# Mutating a three-helix minibinder against the DRBM domain of chicken DHX30

The surface covered by this binder lies on the DRBM domain of the ATP-dependent RNA helicase DHX30 from Gallus gallus. It is largely nonpolar, formed by the target's first and last helices and a neighbouring loop that carries a tryptophan and a proline. All structures and binding effects described here were predicted by computation, and none was measured.

Target sequence: PKNLLAQVIQIATSSSTVKEYMQFRTVGTKTKICKLTLRWPCPMTFAAKGRRKVEAENKAAALACQKL

Starting binder, 90 residues: SNSLLNLFKDAENAGLSSSDNSEIQSAIRSAASRARARIAAIESSGGSLSRREAGMIILRMAVRAALKQLRKIVKKKKKKKKKKKKKKHH

In silico complex, binder last:
Amino acid sequence: PKNLLAQVIQIATSSSTVKEYMQFRTVGTKTKICKLTLRWPCPMTFAAKGRRKVEAENKAAALACQKL
Amino acid sequence: SNSLLNLFKDAENAGLSSSDNSEIQSAIRSAASRARARIAAIESSGGSLSRREAGMIILRMAVRAALKQLRKIVKKKKKKKKKKKKKKHH
Repeated sequence: PKNLLAQVIQIATSSSTVKEYMQFRTVGTKTKICKLTLRWPCPMTFAAKGRRKVEAENKAAALACQKL
Repeated sequence: SNSLLNLFKDAENAGLSSSDNSEIQSAIRSAASRARARIAAIESSGGSLSRREAGMIILRMAVRAALKQLRKIVKKKKKKKKKKKKKKHH
């Protein structure tokens, strides 16, 4: 889900890098909480929890795909 | 939300080839092009869209096209895997 959303944004913006448009911020030790921020086309934030950083990131990206 | 998580899990379990990824990227490009054509048509007919609204049309159409293509790929892989499991040589 993370890679799919990144590909969408890169292709839609014709950009070689997604760093300007997507940021993942994950905190926590035992339970990871990930906040995904999209900056294009407008500021949007999605959050999810997981046991691992990658799980939390993937869940946040899936939530974004669902809401879009 | 469980439906999308299941789709992504199924895709991971099935494994996506480079040609599968190319199909997804092509679906994204096609949807972005269709979205931009729709935006241009709205503006030609006297409508008005902010940059934010236009961008949301592009993003939504592209994400949905990518998911649709992913579902097709996963469905095909499930069919092939199921057929292979049916036969076991003695």

Each design was made from the best one so far, called the working design, and compared with it. Residues belong to the binder unless marked as the target's.

## Phe8 to Tyr, Arg29 to Val, Leu59 to Val

Phe8 rested on target Pro1 and Ala62, Arg29 on target Ile11, and Leu59 on target Trp40, Pro41 and Leu68. With all three mutated, the design scored far below the starting binder. Both valines kept their predecessors' partners, but Tyr8 lost target Ala62. Its hydroxyl may have suited this nonpolar spot poorly, though no single mutation could be blamed.

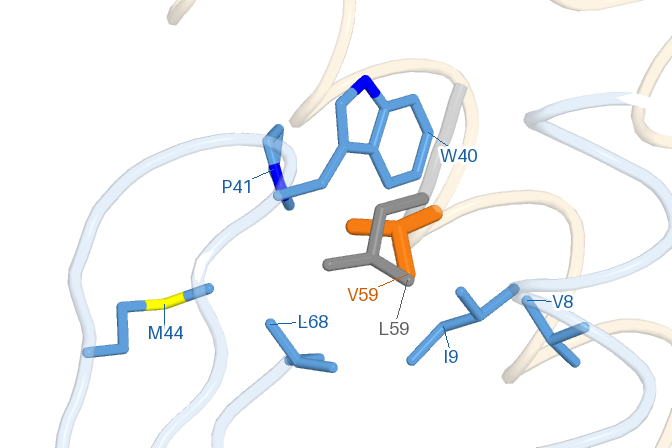
Leu59 to Val near target Trp40, Pro41 and Leu68, with the old side chain gray, the new one orange and target residues blue. The close-ups each come from a single predicted structure, whose polar contacts are dashed; the discussion ignores those that don't recur across predictions.

## Leu59 to Val, Leu67 to Ile

Both leucines sat in helix 3, Leu59 against target Trp40, Pro41 and Leu68, and Leu67 against target Leu4. The model rated this pair less likely to bind. Ile67 left target Leu4 and only grazed target Cys65. Val59 kept the same neighbours, but being shorter it probably filled the space between them less well.

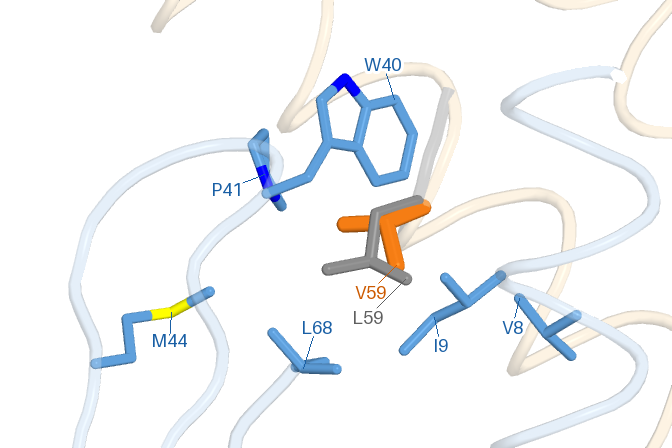
Leu59 to Val among target Val8, Ile9, Trp40, Pro41, Met44 and Leu68.

## Met56 to Phe, Arg60 to Met

In helix 3, Met56 lay against target Pro41 and Met44, and Arg60 against target Leu68. The result fell far below the working design. Phe56 exchanged target Met44 for target Leu68, which Met60 hardly reached. A rigid ring may have followed this surface less well than flexible methionine, and a positive charge near the target's chain end was also gone.

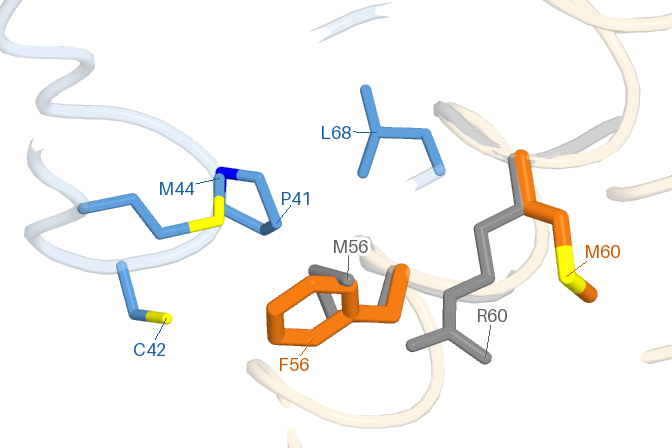
Met56 to Phe and Arg60 to Met beside target Pro41, Cys42, Met44 and Leu68.

## Phe8 to Leu, Leu59 to Ile

Phe8 in helix 1 covered target Pro1 and Ala62, while Leu59 met target Trp40, Pro41 and Leu68. Binding became less likely, by the model. Both new residues kept the same partners, so the contacts offered no explanation. Isoleucine, like valine, branches close to the backbone, which might have been awkward at position 59.

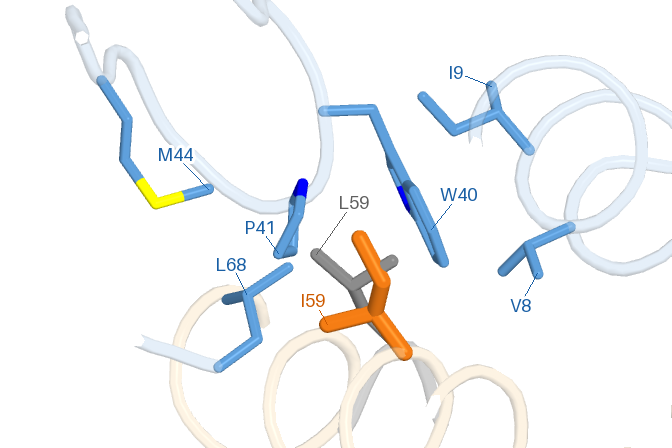
Leu59 to Ile near target Trp40, Pro41 and Leu68.

## Ile28 to Gln, Ala66 to Ser

Ile28 in helix 2 spanned target Gln7, Val8 and Ile11, and Ala66 in helix 3 touched target Leu4. This design scored below the working design. Gln28 lost target Gln7, Gln25 lost target Ile11, and Ser66 stayed in place. Both mutations put polar groups against hydrocarbon, where they probably gave up water without adequate compensation.

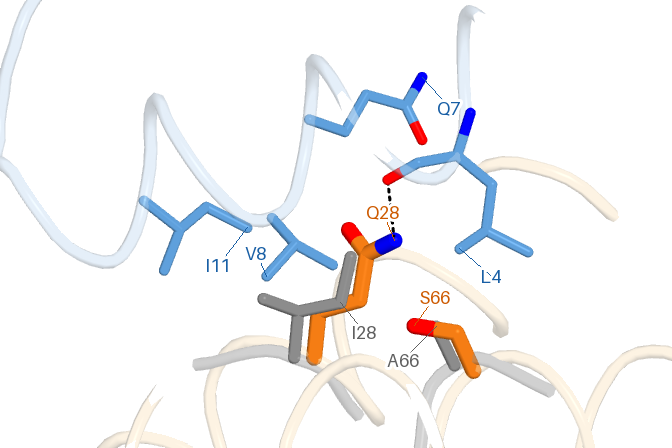
Ile28 to Gln and Ala66 to Ser with target Leu4, Gln7, Val8 and Ile11.

## Leu5 to Phe, Gly55 to Ser, Val63 to Thr

Leu5 leaned on target Lys59, Gly55 skimmed target Trp40 and Pro41, and Val63 sat against target Val8 and Cys65. By the model, the variant was less likely to bind. Phe5 shifted to target Ala62, and Thr63 traded target Val8 for target Leu68. Ser55 pressed on the target loop while Ile58 lost target Trp40, suggesting that even a small side chain at 55 displaced its neighbour.

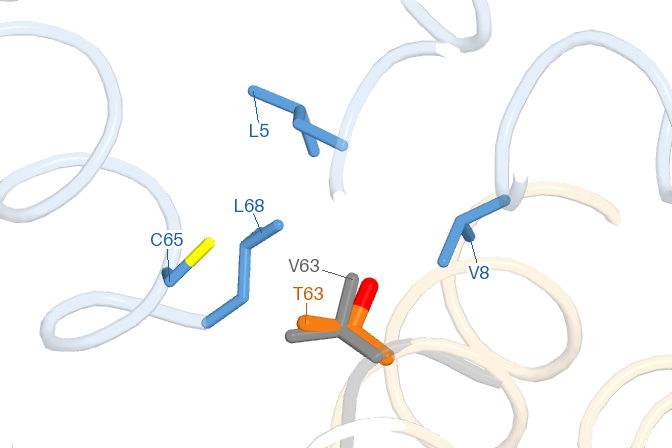
Val63 to Thr among target Leu5, Val8, Cys65 and Leu68.

## Leu4 to Val, Gln25 to Phe

Leu4 touched target Cys65 and Gln66. Gln25 in helix 2 hydrogen-bonded to target Gln7 and lay along target Ile11. The design scored about level with the working design, which was retained. Val4 met target Ala62 and Gln66, and Phe25 rested on target Gln7 without the hydrogen bond. Either both mutations were tolerated or their effects cancelled.

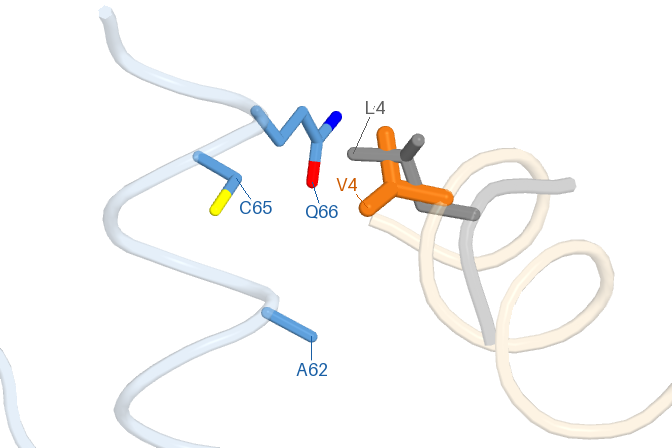
Leu4 to Val beside target Ala62, Cys65 and Gln66.

## Gly55 to Tyr, Ala62 to Ser, Val63 to Lys

Along helix 3, Gly55 lay just within reach of target Trp40 and Pro41, Ala62 brushed target Val8, and Val63 contacted target Val8 and Cys65. The model found this design far less likely to bind and could not place it reliably on the target. A large ring in a tight space, or a charge on a nonpolar patch, could each have disrupted the fit.

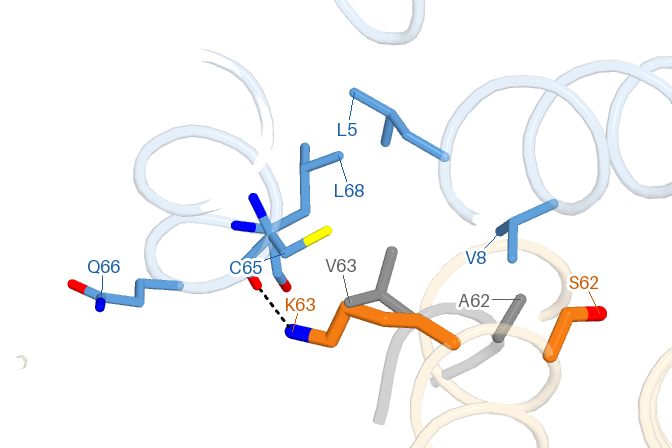
Val63 to Lys and Ala62 to Ser near target Leu5, Val8, Cys65 and Leu68.

## Arg36 to Leu, Arg52 to Ile, Gly55 to Ala

Arg36 in helix 2 hydrogen-bonded to the backbone of target Ala12, Arg52 lay against target Cys42, and Gly55 faced target Trp40 and Pro41. The three mutations scored below the working design. Ile52 kept its contact, but Leu36 could not replace the hydrogen bond. Ala55 met the loop and Ile58 again lost target Trp40, consistent with crowding at 55.

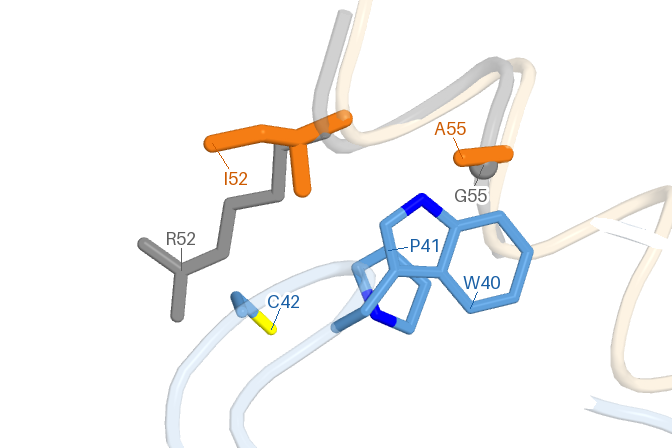
Arg52 to Ile and Gly55 to Ala at target Trp40, Pro41 and Cys42.

## Leu4 to Met, Leu5 to Gln

These helix 1 leucines faced the target's last helix, Leu4 at target Cys65 and Gln66 and Leu5 at target Lys59. The model saw little change in the likelihood of binding, and neither mutation was kept. Met4 added target Ala62, while Gln5 nearly lost touch with target Lys59. This end of the binder seemed fairly forgiving.

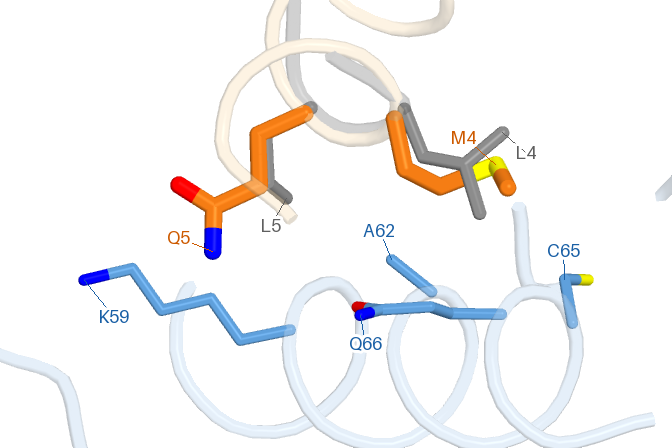
Leu4 to Met and Leu5 to Gln with target Lys59, Ala62, Cys65 and Gln66.

## Leu4 to Val, Ala32 to Val, Lys80 to Ala

Leu4 contacted target Cys65 and Gln66, whereas Ala32 in helix 2 and Lys80 in helix 3 had no steady partner on the target. This combination scored above the working design and replaced it, carrying all three mutations forward. Val32 now reached target Ala12, Val4 met target Ala62 and Gln66, and Ala80 stayed clear. Valine's extra methyl groups plausibly closed a gap at 32, although that mutation was never tested alone.

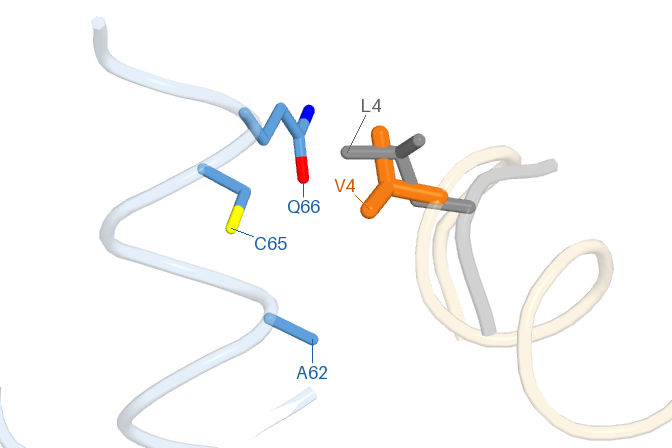
Leu4 to Val against target Ala62, Cys65 and Gln66.

## Arg64 to Ile, Ala66 to Val, Leu70 to Tyr

Arg64 hydrogen-bonded to the backbone of target Leu68, the last residue of that chain. Ala66 touched target Leu4, which Leu70 only brushed. The design was much less likely to bind, by the model. Val66 and Tyr70 both met target Leu4, but Ile64 made no lasting contact and Val63 lost target Val8. The missing hydrogen bond may have mattered, as may the added bulk pushing helix 3 away.

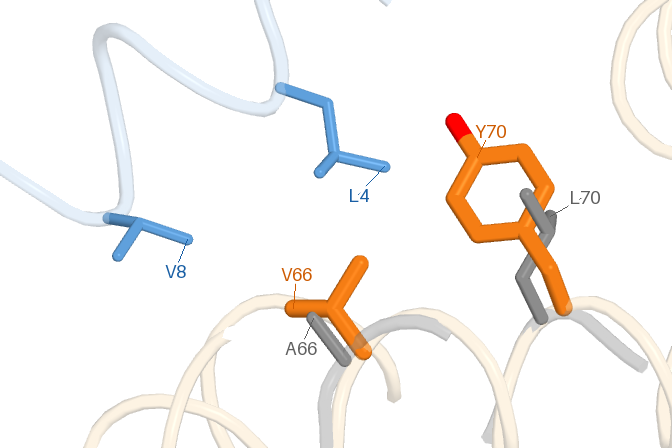
Ala66 to Val and Leu70 to Tyr near target Leu4 and Val8.

## Phe8 to Leu, Ala62 to Arg

In the working design, Phe8 touched target Pro1, Leu4, Ala62 and Cys65, and the binder's Ala62 lay lightly against target Val8. The pair scored far below that design, with no dependable bound arrangement. A long, charged arginine probably found no room facing the target's first helix, though the contribution of Leu8 was unknown.

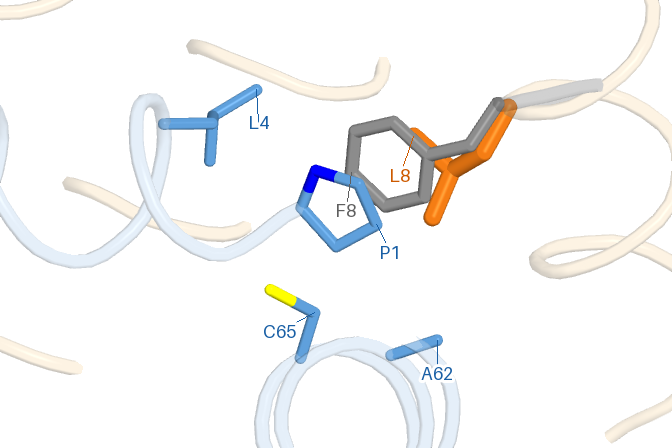
Phe8 to Leu, with the variant laid onto the earlier design's pose, beside target Pro1, Leu4, Ala62 and Cys65.

## Phe8 to Leu, Asn21 to Asp

Phe8 again began against target Pro1, Leu4, Ala62 and Cys65, while Asn21 in helix 2 had no regular contact with the target. The model judged this variant more likely to bind, and it became the working design with both mutations. Leu8 kept target Pro1 and Ala62, and Asp21 formed a hydrogen bond to target Gln7. A carboxylate is a good acceptor for a glutamine amide, which may explain the gain. Leu8 was evidently acceptable here, pointing to its companion mutations as the likelier cause of the earlier setbacks.

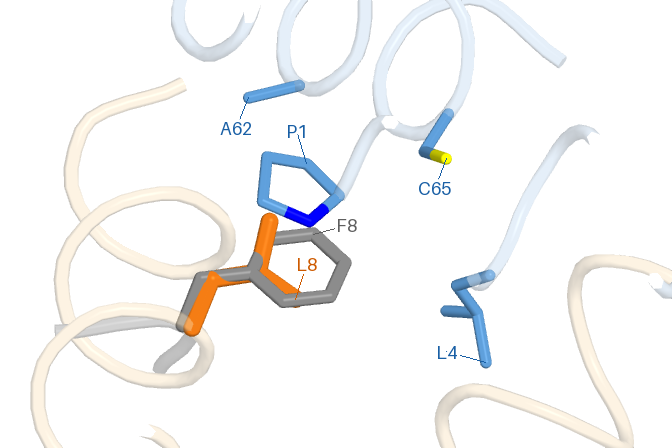
Phe8 to Leu among target Pro1, Leu4, Ala62 and Cys65.

## Gln25 to Ser, Leu59 to Met, Arg64 to Val

Gln25 lay along target Ile11, Leu59 against target Trp40, Pro41 and Leu68, and Arg64 held the backbone of target Leu68. Together the mutations scored far below the working design. Met59 additionally reached target Ile9, and Ser25 took over the hydrogen bond to target Gln7 from Asp21. Val64 lost contact, and the extra packing apparently did not make up for the changes in polar bonding.

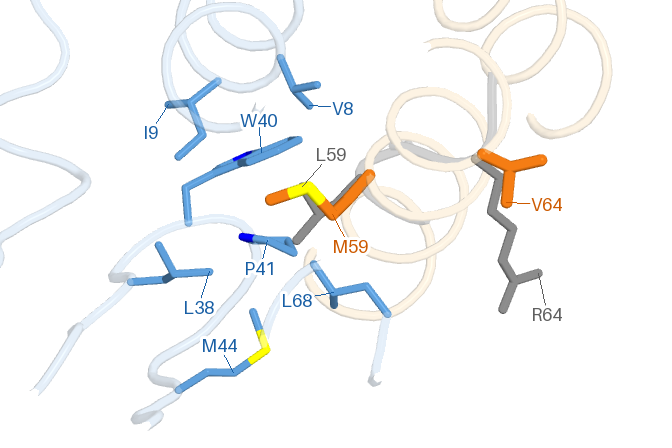
Leu59 to Met and Arg64 to Val with target Ile9, Trp40, Pro41 and Leu68.

## Ile24 to Ser, Arg64 to Leu

Ile24 in helix 2 grazed target Leu4 and Gln7, and Arg64 bonded to the backbone of target Leu68. Binding was far less likely, according to the model. Neither new residue held on to the target, and Asp21 lost its bond to target Gln7. Ile24 may have helped position helix 2, and leucine, like the other nonpolar replacements at 64, had no side-chain donor to offer.

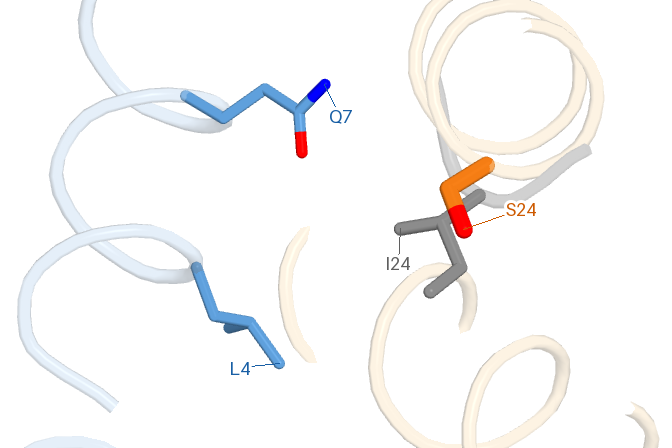
Ile24 to Ser beside target Leu4 and Gln7.

## Ile24 to Leu, Gly55 to Val, Ile58 to Leu

Ile24 lightly touched target Leu4 and Gln7, Gly55 skirted target Trp40 and Pro41, and Ile58 rested on target Trp40. This design landed far below the working design, and its position on the target was uncertain. Val55 was a natural suspect, since every design with a side chain there had scored lower, but the other two mutations could have contributed.

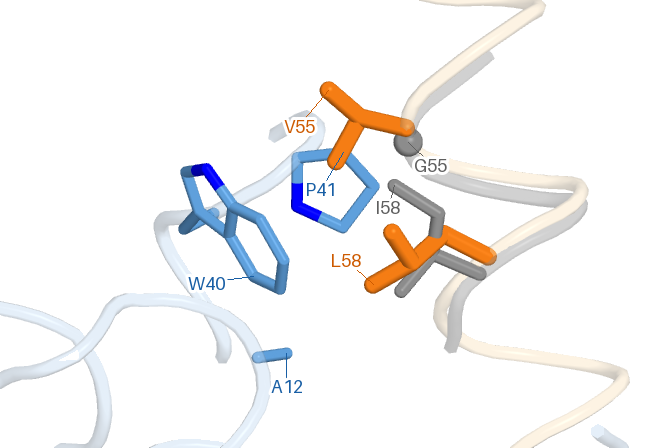
Gly55 to Val and Ile58 to Leu near target Ala12, Trp40 and Pro41.

## Ser3 to Pro, Ser17 to Thr

Neither Ser3 in helix 1 nor Ser17 in the following loop had a steady target contact. The design was about as likely to bind as before, by the model, and was not adopted. Pro3 brushed target Gln66, Thr17 stayed away, and Asn2 gained hydrogen bonds to target Gln66 and the backbone of target Ala62. Such bonds at an exposed edge probably competed with water and added little.

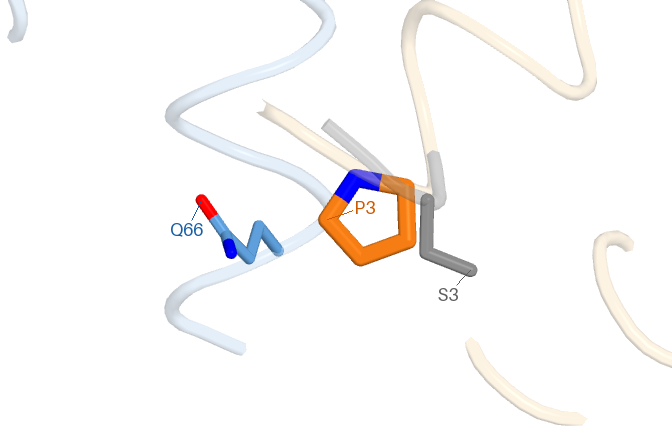
Ser3 to Pro next to target Gln66.

## Ile24 to Leu, Ala62 to His

Ile24 made slight contact with target Leu4 and Gln7, as Ala62 did with target Val8. The variant scored far below the working design. Leu24 settled on target Leu4 and His62 reached target Ala12, but Gln25, Ile28 and Val32 each lost a partner on the target's first helix. The histidine ring may have wedged helix 2 away from it.

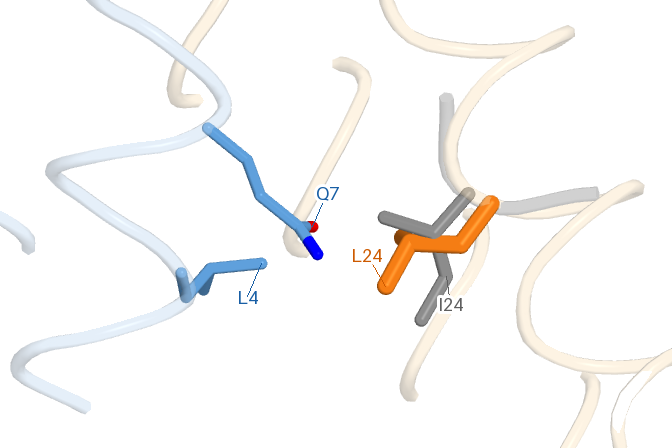
Ile24 to Leu with target Leu4 and Gln7.

## The resulting binder

The best design carried Leu4 to Val, Phe8 to Leu, Asn21 to Asp, Ala32 to Val and Lys80 to Ala. It scored far above the starting binder, and its interface was predicted with confidence.

Final sequence: SNSVLNLLKDAENAGLSSSDDSEIQSAIRSAVSRARARIAAIESSGGSLSRREAGMIILRMAVRAALKQLRKIVKKKKKAKKKKKKKKHH

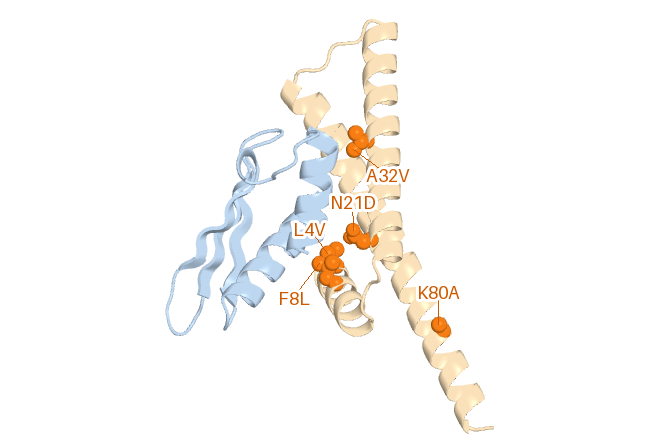
The whole final complex, with the target pale blue, the binder pale orange and side chains that differ from the start as orange spheres.

## What this target wants from a binder

The predictions favored a nonpolar centre of modestly sized side chains: Leu59 against target Trp40, Pro41 and Leu68, flanked by Met56 and Ile58, Val63 against target Val8 and Cys65, and Leu67 against target Leu4. Ile28 and Val32 covered the target's first helix. Helix 1 was more accommodating, with Val4 and Leu8 serving around target Ala62.

Around this centre, the model preferred designs with hydrogen bonds from Arg64 to the backbone of target Leu68, Arg36 to the backbone of target Ala12, and Asp21 to target Gln7.

It disfavored designs that gave Gly55 a side chain, enlarged Ala62, replaced Leu59, made Arg64 nonpolar, or put polar groups at 28 or 63. Because mutations always came in groups, the recurring patterns at 55, 59, 62 and 64 were the firmest of these lessons.